The target is ribosomal-protein-S18-alanine N-acetyltransferase from Arcobacteraceae.

Target sequence: MLRYANFEDLNTLFSIENEVFTKFDSPLSLANFKYHIKKKQIILIEENKEVCAYLLFFNYKNTIRLYSLAVSKKHSNKGLATSLLNYSIELAKKSNKNLTLEVRVSNEKAKSIYIKLGFKVIKTLEEYYLDKEDAFKMILKA

Starting minibinder sequence: DETEELLEELREYKKNRKPKPKIMPKGKAFLRKHGLDPDDPDAHTDVYSEEDLKELAEMLAEYLAQ

Computed backbone of the complex, before any changes:
């Protein structure tokens, strides 16, 4: 079941974030999760009262920026990331906003998924990650 | 304190959109994730309220303490 996160989800979201991302990915802190929960900027998928995956986004004036997309390793390969992405695409359409994201240039699997969803690479962000890897900035126009 | 100093830097950046030399490279990574990187022409400083800037300054201070 897809829903917005609330404060009761805080520790679970933090745990999944640190399971999925390394220190070089600039993983989000508890304070970051509190902020985005308050702003209704985290959607998650819950199954059998267990949080399986989430998507954290920024809701800017003309853009929804997808920042953190995480699927619990226990629930991998169930199409959960695509489900969250499809929801964000519909949200962007309803809000008449562009959808943007950043992805490691080495992450060909994720890039392929985003291209299939209609995202296009618009620029390369030099040394975007803490380990100095570049990112592709991708957009799906409204 | 450090949080208040960071808050004042965020206020000044929002007002002037001018880089401040006090922000460390790690702090620039945090600002980038929030659309506040002073070197990013796509920065979204105009959408942050005063309350948001205060919360962001607190989160930045926590992030830098790691």
């Amino acid at each position: 079941m897809l829903r917005y996160a609330n404060f009761e989800d805080l520790n679970t979201l933090f745990s999944i974030e640190n399971e999925v991302f390394t220190k070089f990915d600039s993983p989000l802190s508890l304070a970051n999760f509190k902020y985005h929960i308050k702003k209704k900027q985290i959607i998650l998928i819950e199954e059998n009262k267990e949080v399986c995956a989430y998507l954290l986004f920024f809701n800017y004036k003309n853009t929804i920026r997808l920042y953190s997309l995480a699927v619990s390793k226990k629930h991998s390969n169930k199409g959960l990331a695509t489900s969250l992405l499809n929801y964000s695409i519909e949200l962007a359409k309803k809000s008449n906003k562009n959808l943007t994201l950043e992805v490691r240039v080495s992450n060909e699997k994720a890039k392929s998924i985003y291209i299939k969803l209609g995202f296009k690479v618009i620029k390369t962000l030099e040394e975007y990650y803490l380990d100095k890897e570049d990112a592709f900035k991708m957009i799906l126009k409204a | 304190d450090e949080t208040e100093e960071l808050l004042e830097e965020l206020r000044e950046y929002k007002k002037n959109r001018k880089p401040k030399p006090k922000i460390m490279p790690k702090g620039k990574a945090f600002l980038r994730k929030h659309g506040l990187d002073p070197d990013d022409p796509d920065a979204h400083t105009d959408v942050y309220s005063e309350e948001d800037l205060k919360e962001l300054a607190e989160m930045l201070a926590e992030y830098l303490a790691q």

Every structure and every effect on binding described here is a computed prediction, not a measurement.

When H44Y is introduced into the starting binder, predicted binding is essentially unchanged. The binder's His44 sits in a loop and only grazes target Tyr60. Tyrosine rests against target Lys61 instead, and binder Lys33 picks up a contact with target Asn32. The larger ring seems to bring no net benefit, so the starting design remains the current lead.

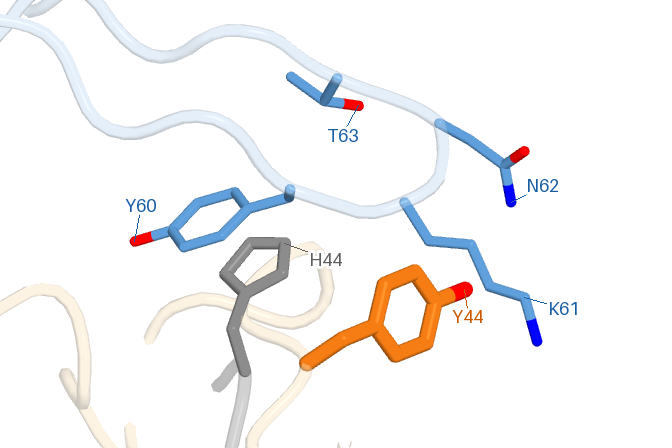
H44Y beside target Tyr60 and Lys61, with the old side chain in gray, the new one in orange and target residues in blue. Each close-up shows one of several predicted models, with close polar atoms joined by dashes; only those that persist from model to model count as bonds in the text.

E55R is predicted to impair binding severely. In the binder's third helix, Glu55 lies against target Tyr35 and forms a salt bridge with target Lys38. With arginine there, the binder can no longer be placed reliably on the target. The likely cause is charge reversal, which turns an attraction to the lysine into a repulsion.

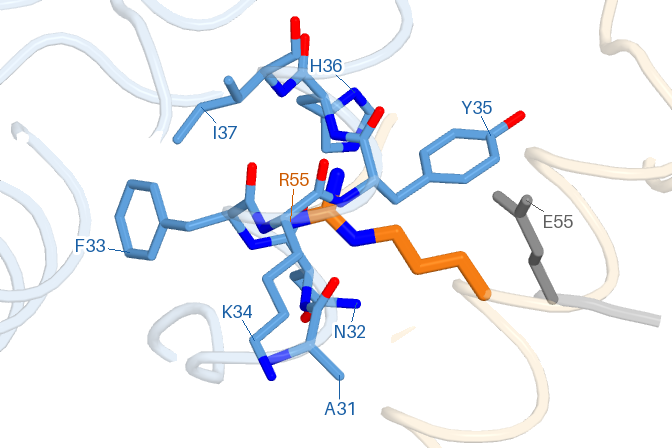
E55R laid onto the earlier design's pose, near target Ala31, Lys34 and Tyr35.

If R32L is applied to the binder, binding is expected to go down. Binder Arg32, in the second helix, leans on target Tyr128 and hydrogen-bonds to its backbone. The leucine design has no dependable docking position. A leucine side chain is shorter and cannot donate a hydrogen bond, which may explain the loss.

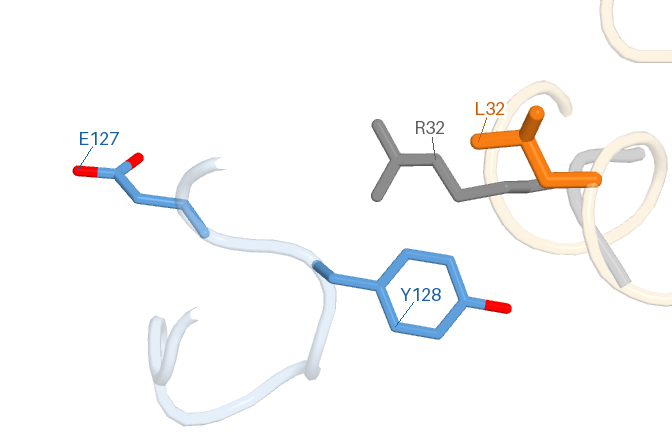
R32L next to target Glu127 and Tyr128.

The binder next receives L6M/K33E/M59E, and the predicted outcome is a steep decline. Its Leu6, in the first helix, has no consistent target contact, but its Lys33 lies against target Leu28 and Tyr67, and its Met59 against target Ala31 and Tyr35. The variant's placement is uncertain. Carboxylates are costly to strip of water and plausibly suit these largely nonpolar patches poorly, though no single mutation can be blamed.

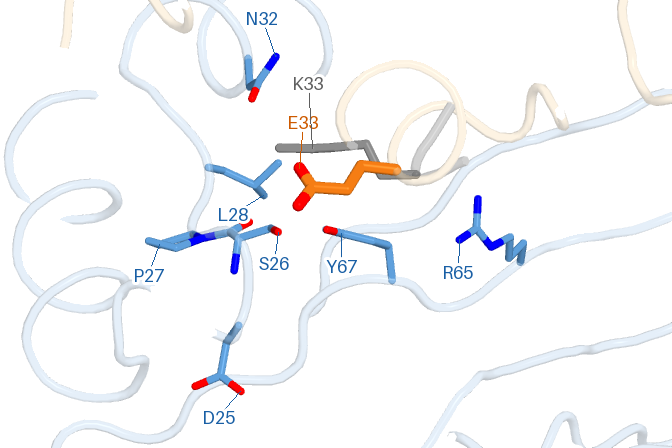
K33E laid onto the earlier design's pose, among target Asp25, Leu28 and Tyr67.

The R32D/V47S/D52E variant is modelled to bind less tightly than the current lead. Before the change, binder Arg32 holds target Tyr128, binder Asp52 pairs with target Lys39, and the binder's loop residue Val47 has no regular partner. Afterwards no trustworthy arrangement emerges. D52E preserves a charge whereas R32D reverses one, so the arginine is a reasonable suspect, especially after R32L, but the effects are not separated.

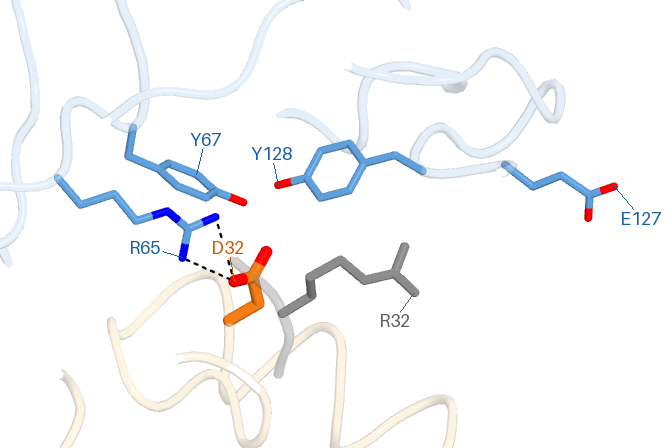
R32D with target Arg65, Tyr67, Glu127 and Tyr128.

When E62D is introduced, predicted binding is greatly weakened. Glu62, in the binder's third helix, makes no lasting contact with the target, yet shortening it leaves the complex poorly defined. The contacts do not explain this. One possibility is that aspartate, a poorer helix former than glutamate, unsettles the helix.

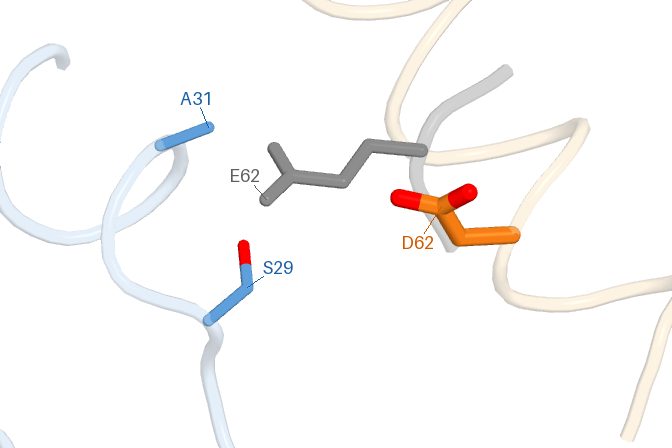
E62D with target Ser29 and Ala31.

H44D is a probable improvement in computed binding. Where the binder's histidine merely brushed target Tyr60, aspartate settles against that ring and hydrogen-bonds to the backbone of target Lys61. Binder Arg32, Lys33 and Val47 also gain contacts, with target Tyr67, Asn32 and Tyr60 respectively. A short hydrogen-bond acceptor may fit this target loop better than the rings of histidine or tyrosine. This design becomes the current lead.

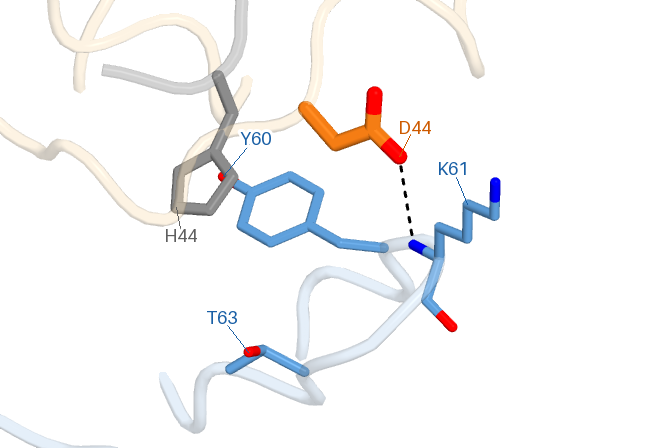
H44D beside target Tyr60, Lys61 and Thr63.

If H34Y/Y48F is added, binding is expected to go up. Binder Tyr34 keeps the histidine's hydrogen bond to target Asn32 and its contact with target Tyr35, and now lies against that asparagine too. Binder Phe48 stays peripheral, skimming target Tyr35. The gain comes despite lost packing of binder Arg32 on target Tyr67 and Tyr128, and of binder Met59 on target Ala31. The broader ring at position 34 may help, but neither mutation is tested alone. Both are carried into the current lead.

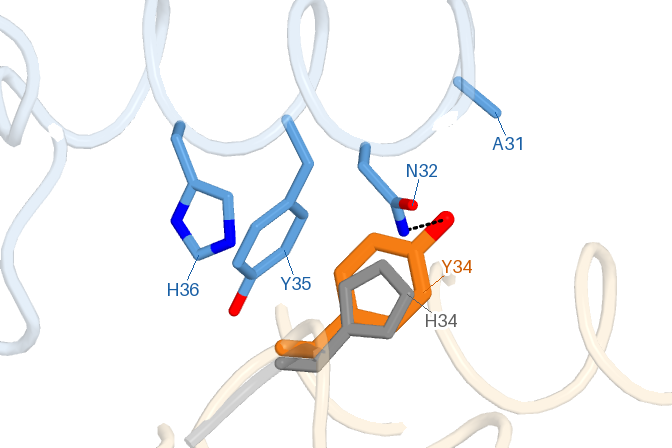
H34Y with target Asn32, Tyr35 and His36.

The next change is Y34N/L56I, and the predicted outcome is a decline. Binder Asn34 still hydrogen-bonds to target Asn32 but gives up the ring's packing against that residue and target Tyr35. Binder Ile56 meets target Tyr35 more fully than leucine did, and binder Arg32 re-engages target Tyr67 and Tyr128. The lost ring could be the cost, or the branched isoleucine could sit awkwardly in the third helix.

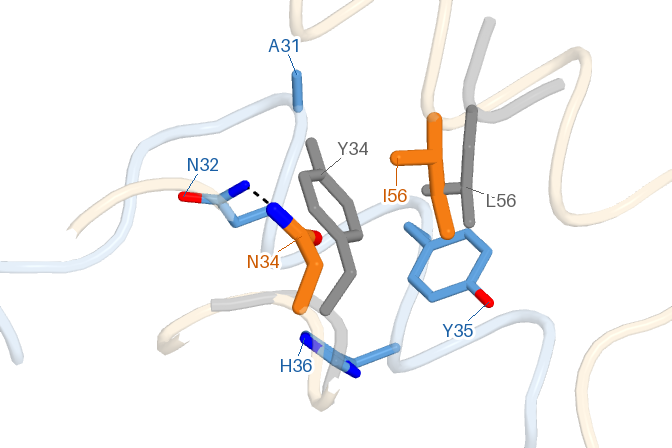
Y34N/L56I near target Asn32 and Tyr35.

The K33S/G35Y/D40T variant is predicted to bind far less tightly than the current lead. Binder Lys33 reaches target Ser26, Pro27, Leu28, Asn32 and His36, binder Gly35 hydrogen-bonds through its backbone to target Tyr60, and binder Asp40 forms salt bridges with target Arg65 and Lys137. In the variant the binder shifts. Its Ser33 bonds to target Arg65, Tyr67 and Tyr128 instead, its Thr40 rests on target Tyr60, and its new tyrosine hardly reaches that ring. These contacts apparently cannot replace the original network.

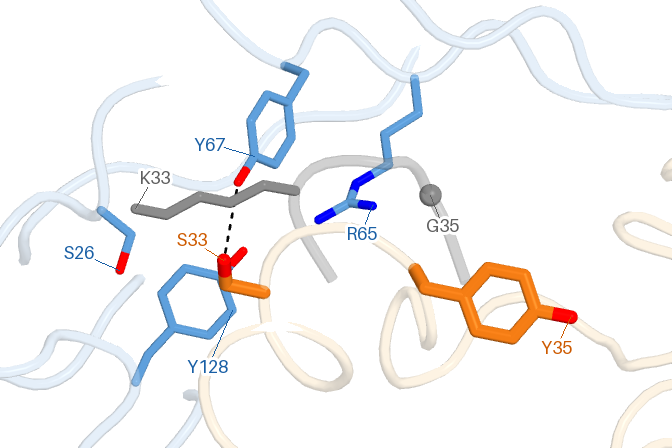
K33S/G35Y with target Ser26, Arg65, Tyr67 and Tyr128, the old binder laid onto the new pose.

When D37I/D44E is introduced into the current lead, modelled binding is much weaker. Binder Asp37 loses its salt bridge to target Arg65, leaving isoleucine simply lying against the arginine. Binder Glu44 gains hydrogen bonds along target Lys61, Asn62 and Thr63, but binder Asp42 and Ala43 lose touch with target Thr63 and Tyr60. Extra hydrogen bonds need not mean a better design: the missing charge pair or a disturbed loop may outweigh them.

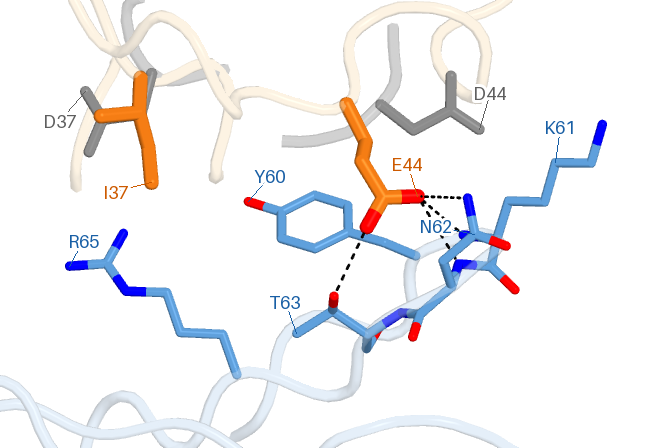
D37I/D44E with target Tyr60, Lys61, Asn62, Thr63 and Arg65.

Y34E/D40S/F48H brings a large predicted impairment. It removes the binder's Tyr34 ring from target Asn32 and Tyr35, takes away the charge that pairs with target Arg65 and Lys137, and makes the binder's peripheral position 48 more polar. The resulting complex is too uncertain to read new contacts from. Giving up packing and salt bridges together is a plausible cause.

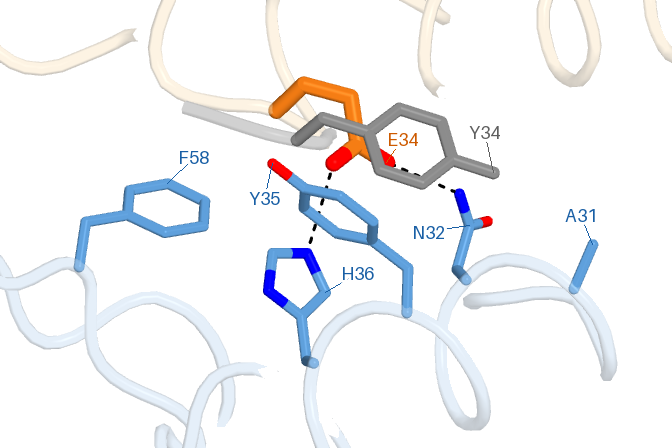
Y34E among target Asn32, Tyr35, His36 and Phe58.

If K33H/D44A/M59V is applied, binding is expected to fall sharply. In the current lead, binder Lys33 is anchored around target Ser26 and Leu28, binder Asp44 touches target Lys61, and binder Met59 just reaches target Tyr35. All the replacements are shorter, and the variant finds no convincing position. Histidine probably cannot reproduce lysine's flexible reach, though the other mutations may contribute.

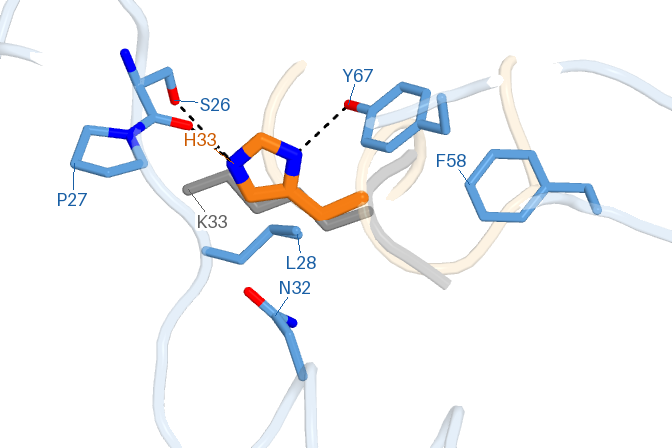
K33H with target Ser26, Pro27, Leu28 and Asn32.

A single change, L56S, is made, and the outcome is a large decline in predicted binding. Binder Leu56 has only glancing contact with target Tyr35, yet with serine the docking becomes unreliable. So light a contact hardly accounts for the result. Leucine may instead support the binder's own fold, a job that a small polar residue would do poorly.

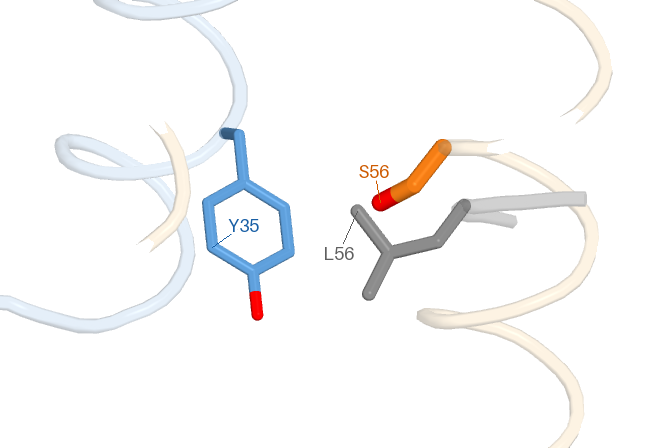
L56S beside target Tyr35.

The G35S/M59V variant is computed to bind much less tightly than the current lead. Binder Gly35, just past the second helix, offers a backbone hydrogen bond to target Tyr60, while binder Met59 grazes target Tyr35. No clear binding mode survives. Glycine permits backbone angles that other residues resist, and valine is a weak helix former, so either mutation could be responsible.

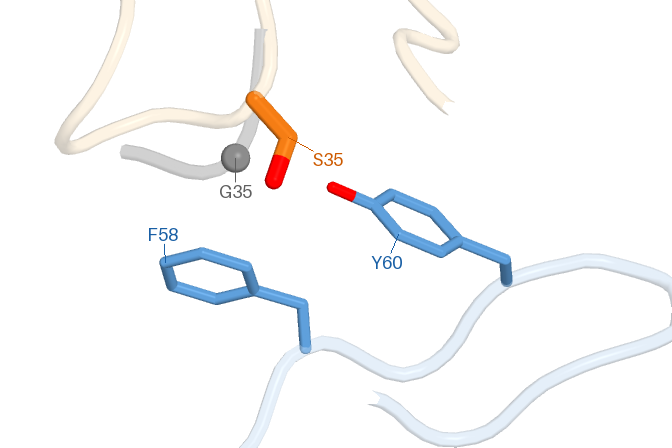
G35S laid onto the earlier design's pose, near target Phe58 and Tyr60.

When A43E is introduced, predicted binding is weakened. Alanine and glutamate at this binder loop position both rest against target Tyr60, and binder Arg32 even regains packing with target Tyr128, so the contacts offer no explanation. Perhaps another negative charge is unwelcome in a loop already rich in aspartates.

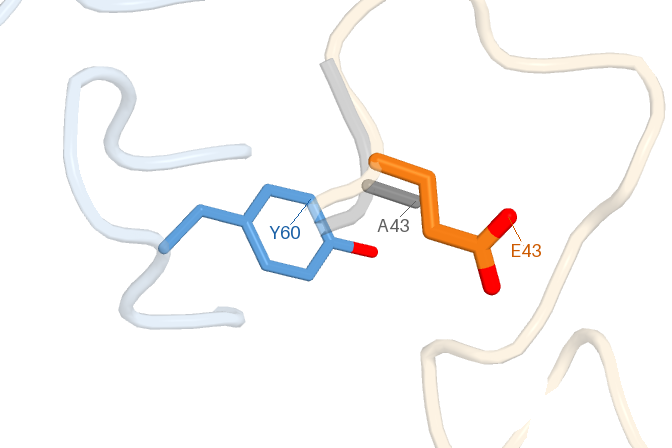
A43E next to target Tyr60.

A29Q/Y34N/A43V is a probable improvement in modelled binding. Binder Ala29 had no regular partner, whereas glutamine reaches from the second helix to hydrogen-bond with target Ser26 and lie against target Leu130. Binder Val43 keeps the contact with target Tyr60, although binder Val47 loses its own. Binder Asn34 touches the target only lightly, and binder Arg32 again engages target Tyr67 and Tyr128. Since Y34N also appears in the weaker Y34N/L56I design, the accompanying mutations seem to matter. All three pass into the current lead.

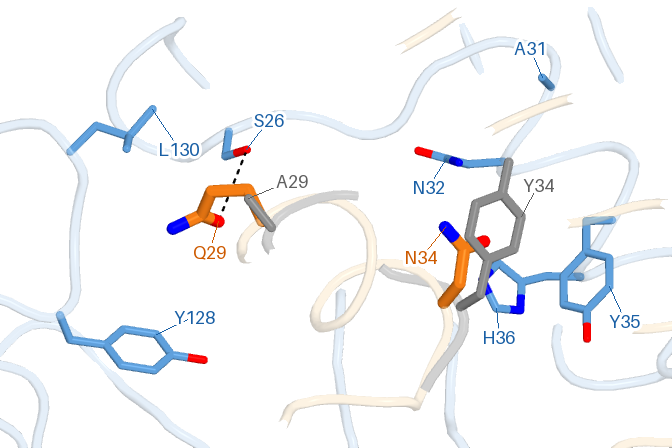
A29Q and Y34N with target Ser26, Asn32, Tyr35 and Leu130.

If R32F/N34Y/M59Y is applied, binding is expected to drop steeply. Binder Tyr34 recovers its contacts with target Asn32 and Tyr35, but binder Phe32 only skims target Tyr67 and Tyr128 and lacks arginine's hydrogen bond. Binder Tyr59 fails to keep methionine's hold on target Ala31 and Tyr35, and the salt bridge from binder Asp37 to target Arg65 disappears. Rigid rings may be poor substitutes for the flexible chains at binder positions 32 and 59.

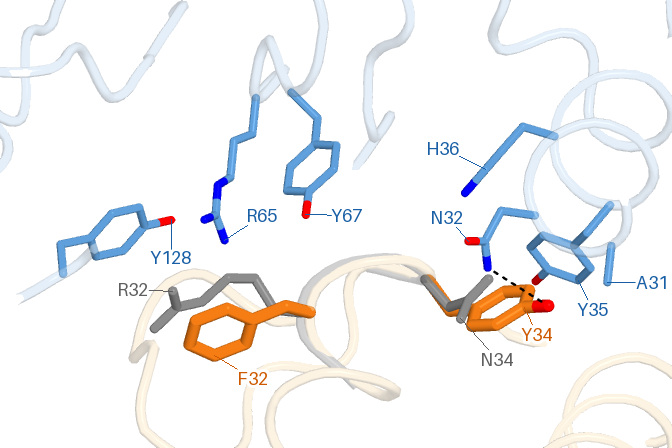
R32F and N34Y with target Asn32, Tyr35, Tyr67 and Tyr128.

The binder is changed by K33N/D52Q, and the predicted outcome is a large decline. Binder Asn33 hydrogen-bonds to target Asn32 and Tyr67 but lacks lysine's bonds to target Ser26 and Pro27. Neutral binder Gln52 loses the salt bridge to target Lys39. Elsewhere, binder Gln29, Arg32 and Asp37 lose their respective interactions with target Leu130, Tyr67 and Arg65. Reduced reach and lost charge could each contribute, and the current lead stays.

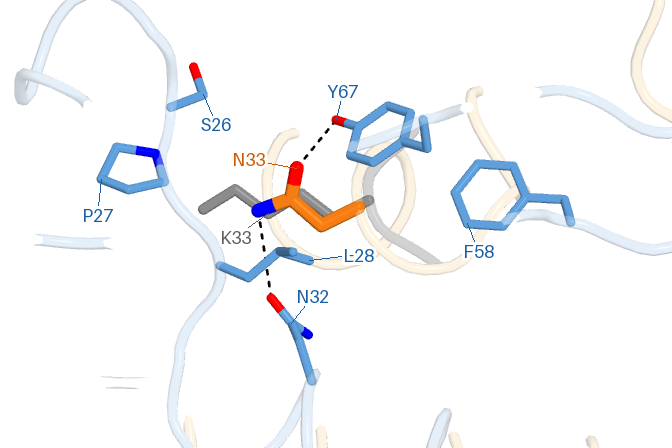
K33N among target Ser26, Pro27, Leu28, Asn32 and Tyr67.

The best design overall is the one produced by A29Q/Y34N/A43V. Relative to the start it carries A29Q/H34N/A43V/H44D/Y48F, and it is predicted to bind far better, with a confidently modelled interface.

Final sequence: DETEELLEELREYKKNRKPKPKIMPKGKQFLRKNGLDPDDPDVDTDVFSEEDLKELAEMLAEYLAQ

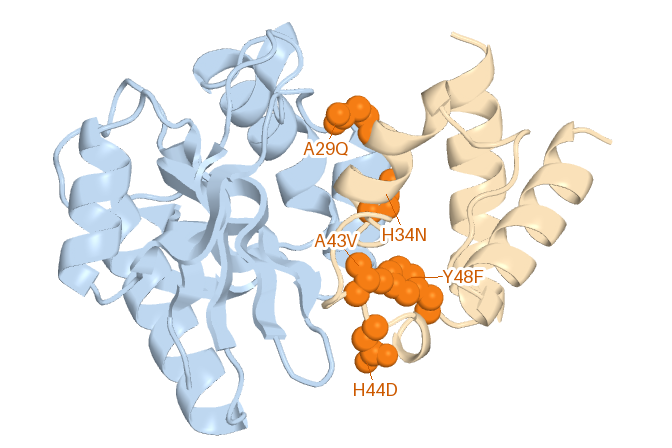
The whole final complex, with the target in pale blue, the binder in pale orange and side chains that differ from the start as orange spheres.

The predictions favor a binder that engages this target through three regions. On the second helix they favor long, flexible side chains with polar tips, which can both pack and hydrogen-bond: Gln29 for target Ser26 and Leu130, Arg32 for target Tyr67 and Tyr128, and Lys33 for the surface around target Ser26, Leu28 and Asn32. Binder position 34 appears more adaptable, with tyrosine and asparagine each occurring in an improved design.

In the following loop they favor Gly35, whose backbone meets target Tyr60, and acidic Asp37 and Asp40 opposite the positive patch of target Arg65 and Lys137. A small nonpolar residue at binder position 43 suits target Tyr60. Binder Asp44, beside the backbone of target Lys61, is the only improvement traced to a single mutation.

On the third helix they favor acidic Asp52 and Glu55 facing target Lys39 and Lys38, with hydrophobic Leu56 and Met59 around target Tyr35.

The predictions argue against reversing or removing the interface charges, shortening binder Arg32 or Lys33, replacing its Gly35, or putting glutamate at its position 43, although several of these warnings rest on combined mutations. They also advise care with binder residues that scarcely meet the target, since L56S and E62D each cause a large predicted loss on their own.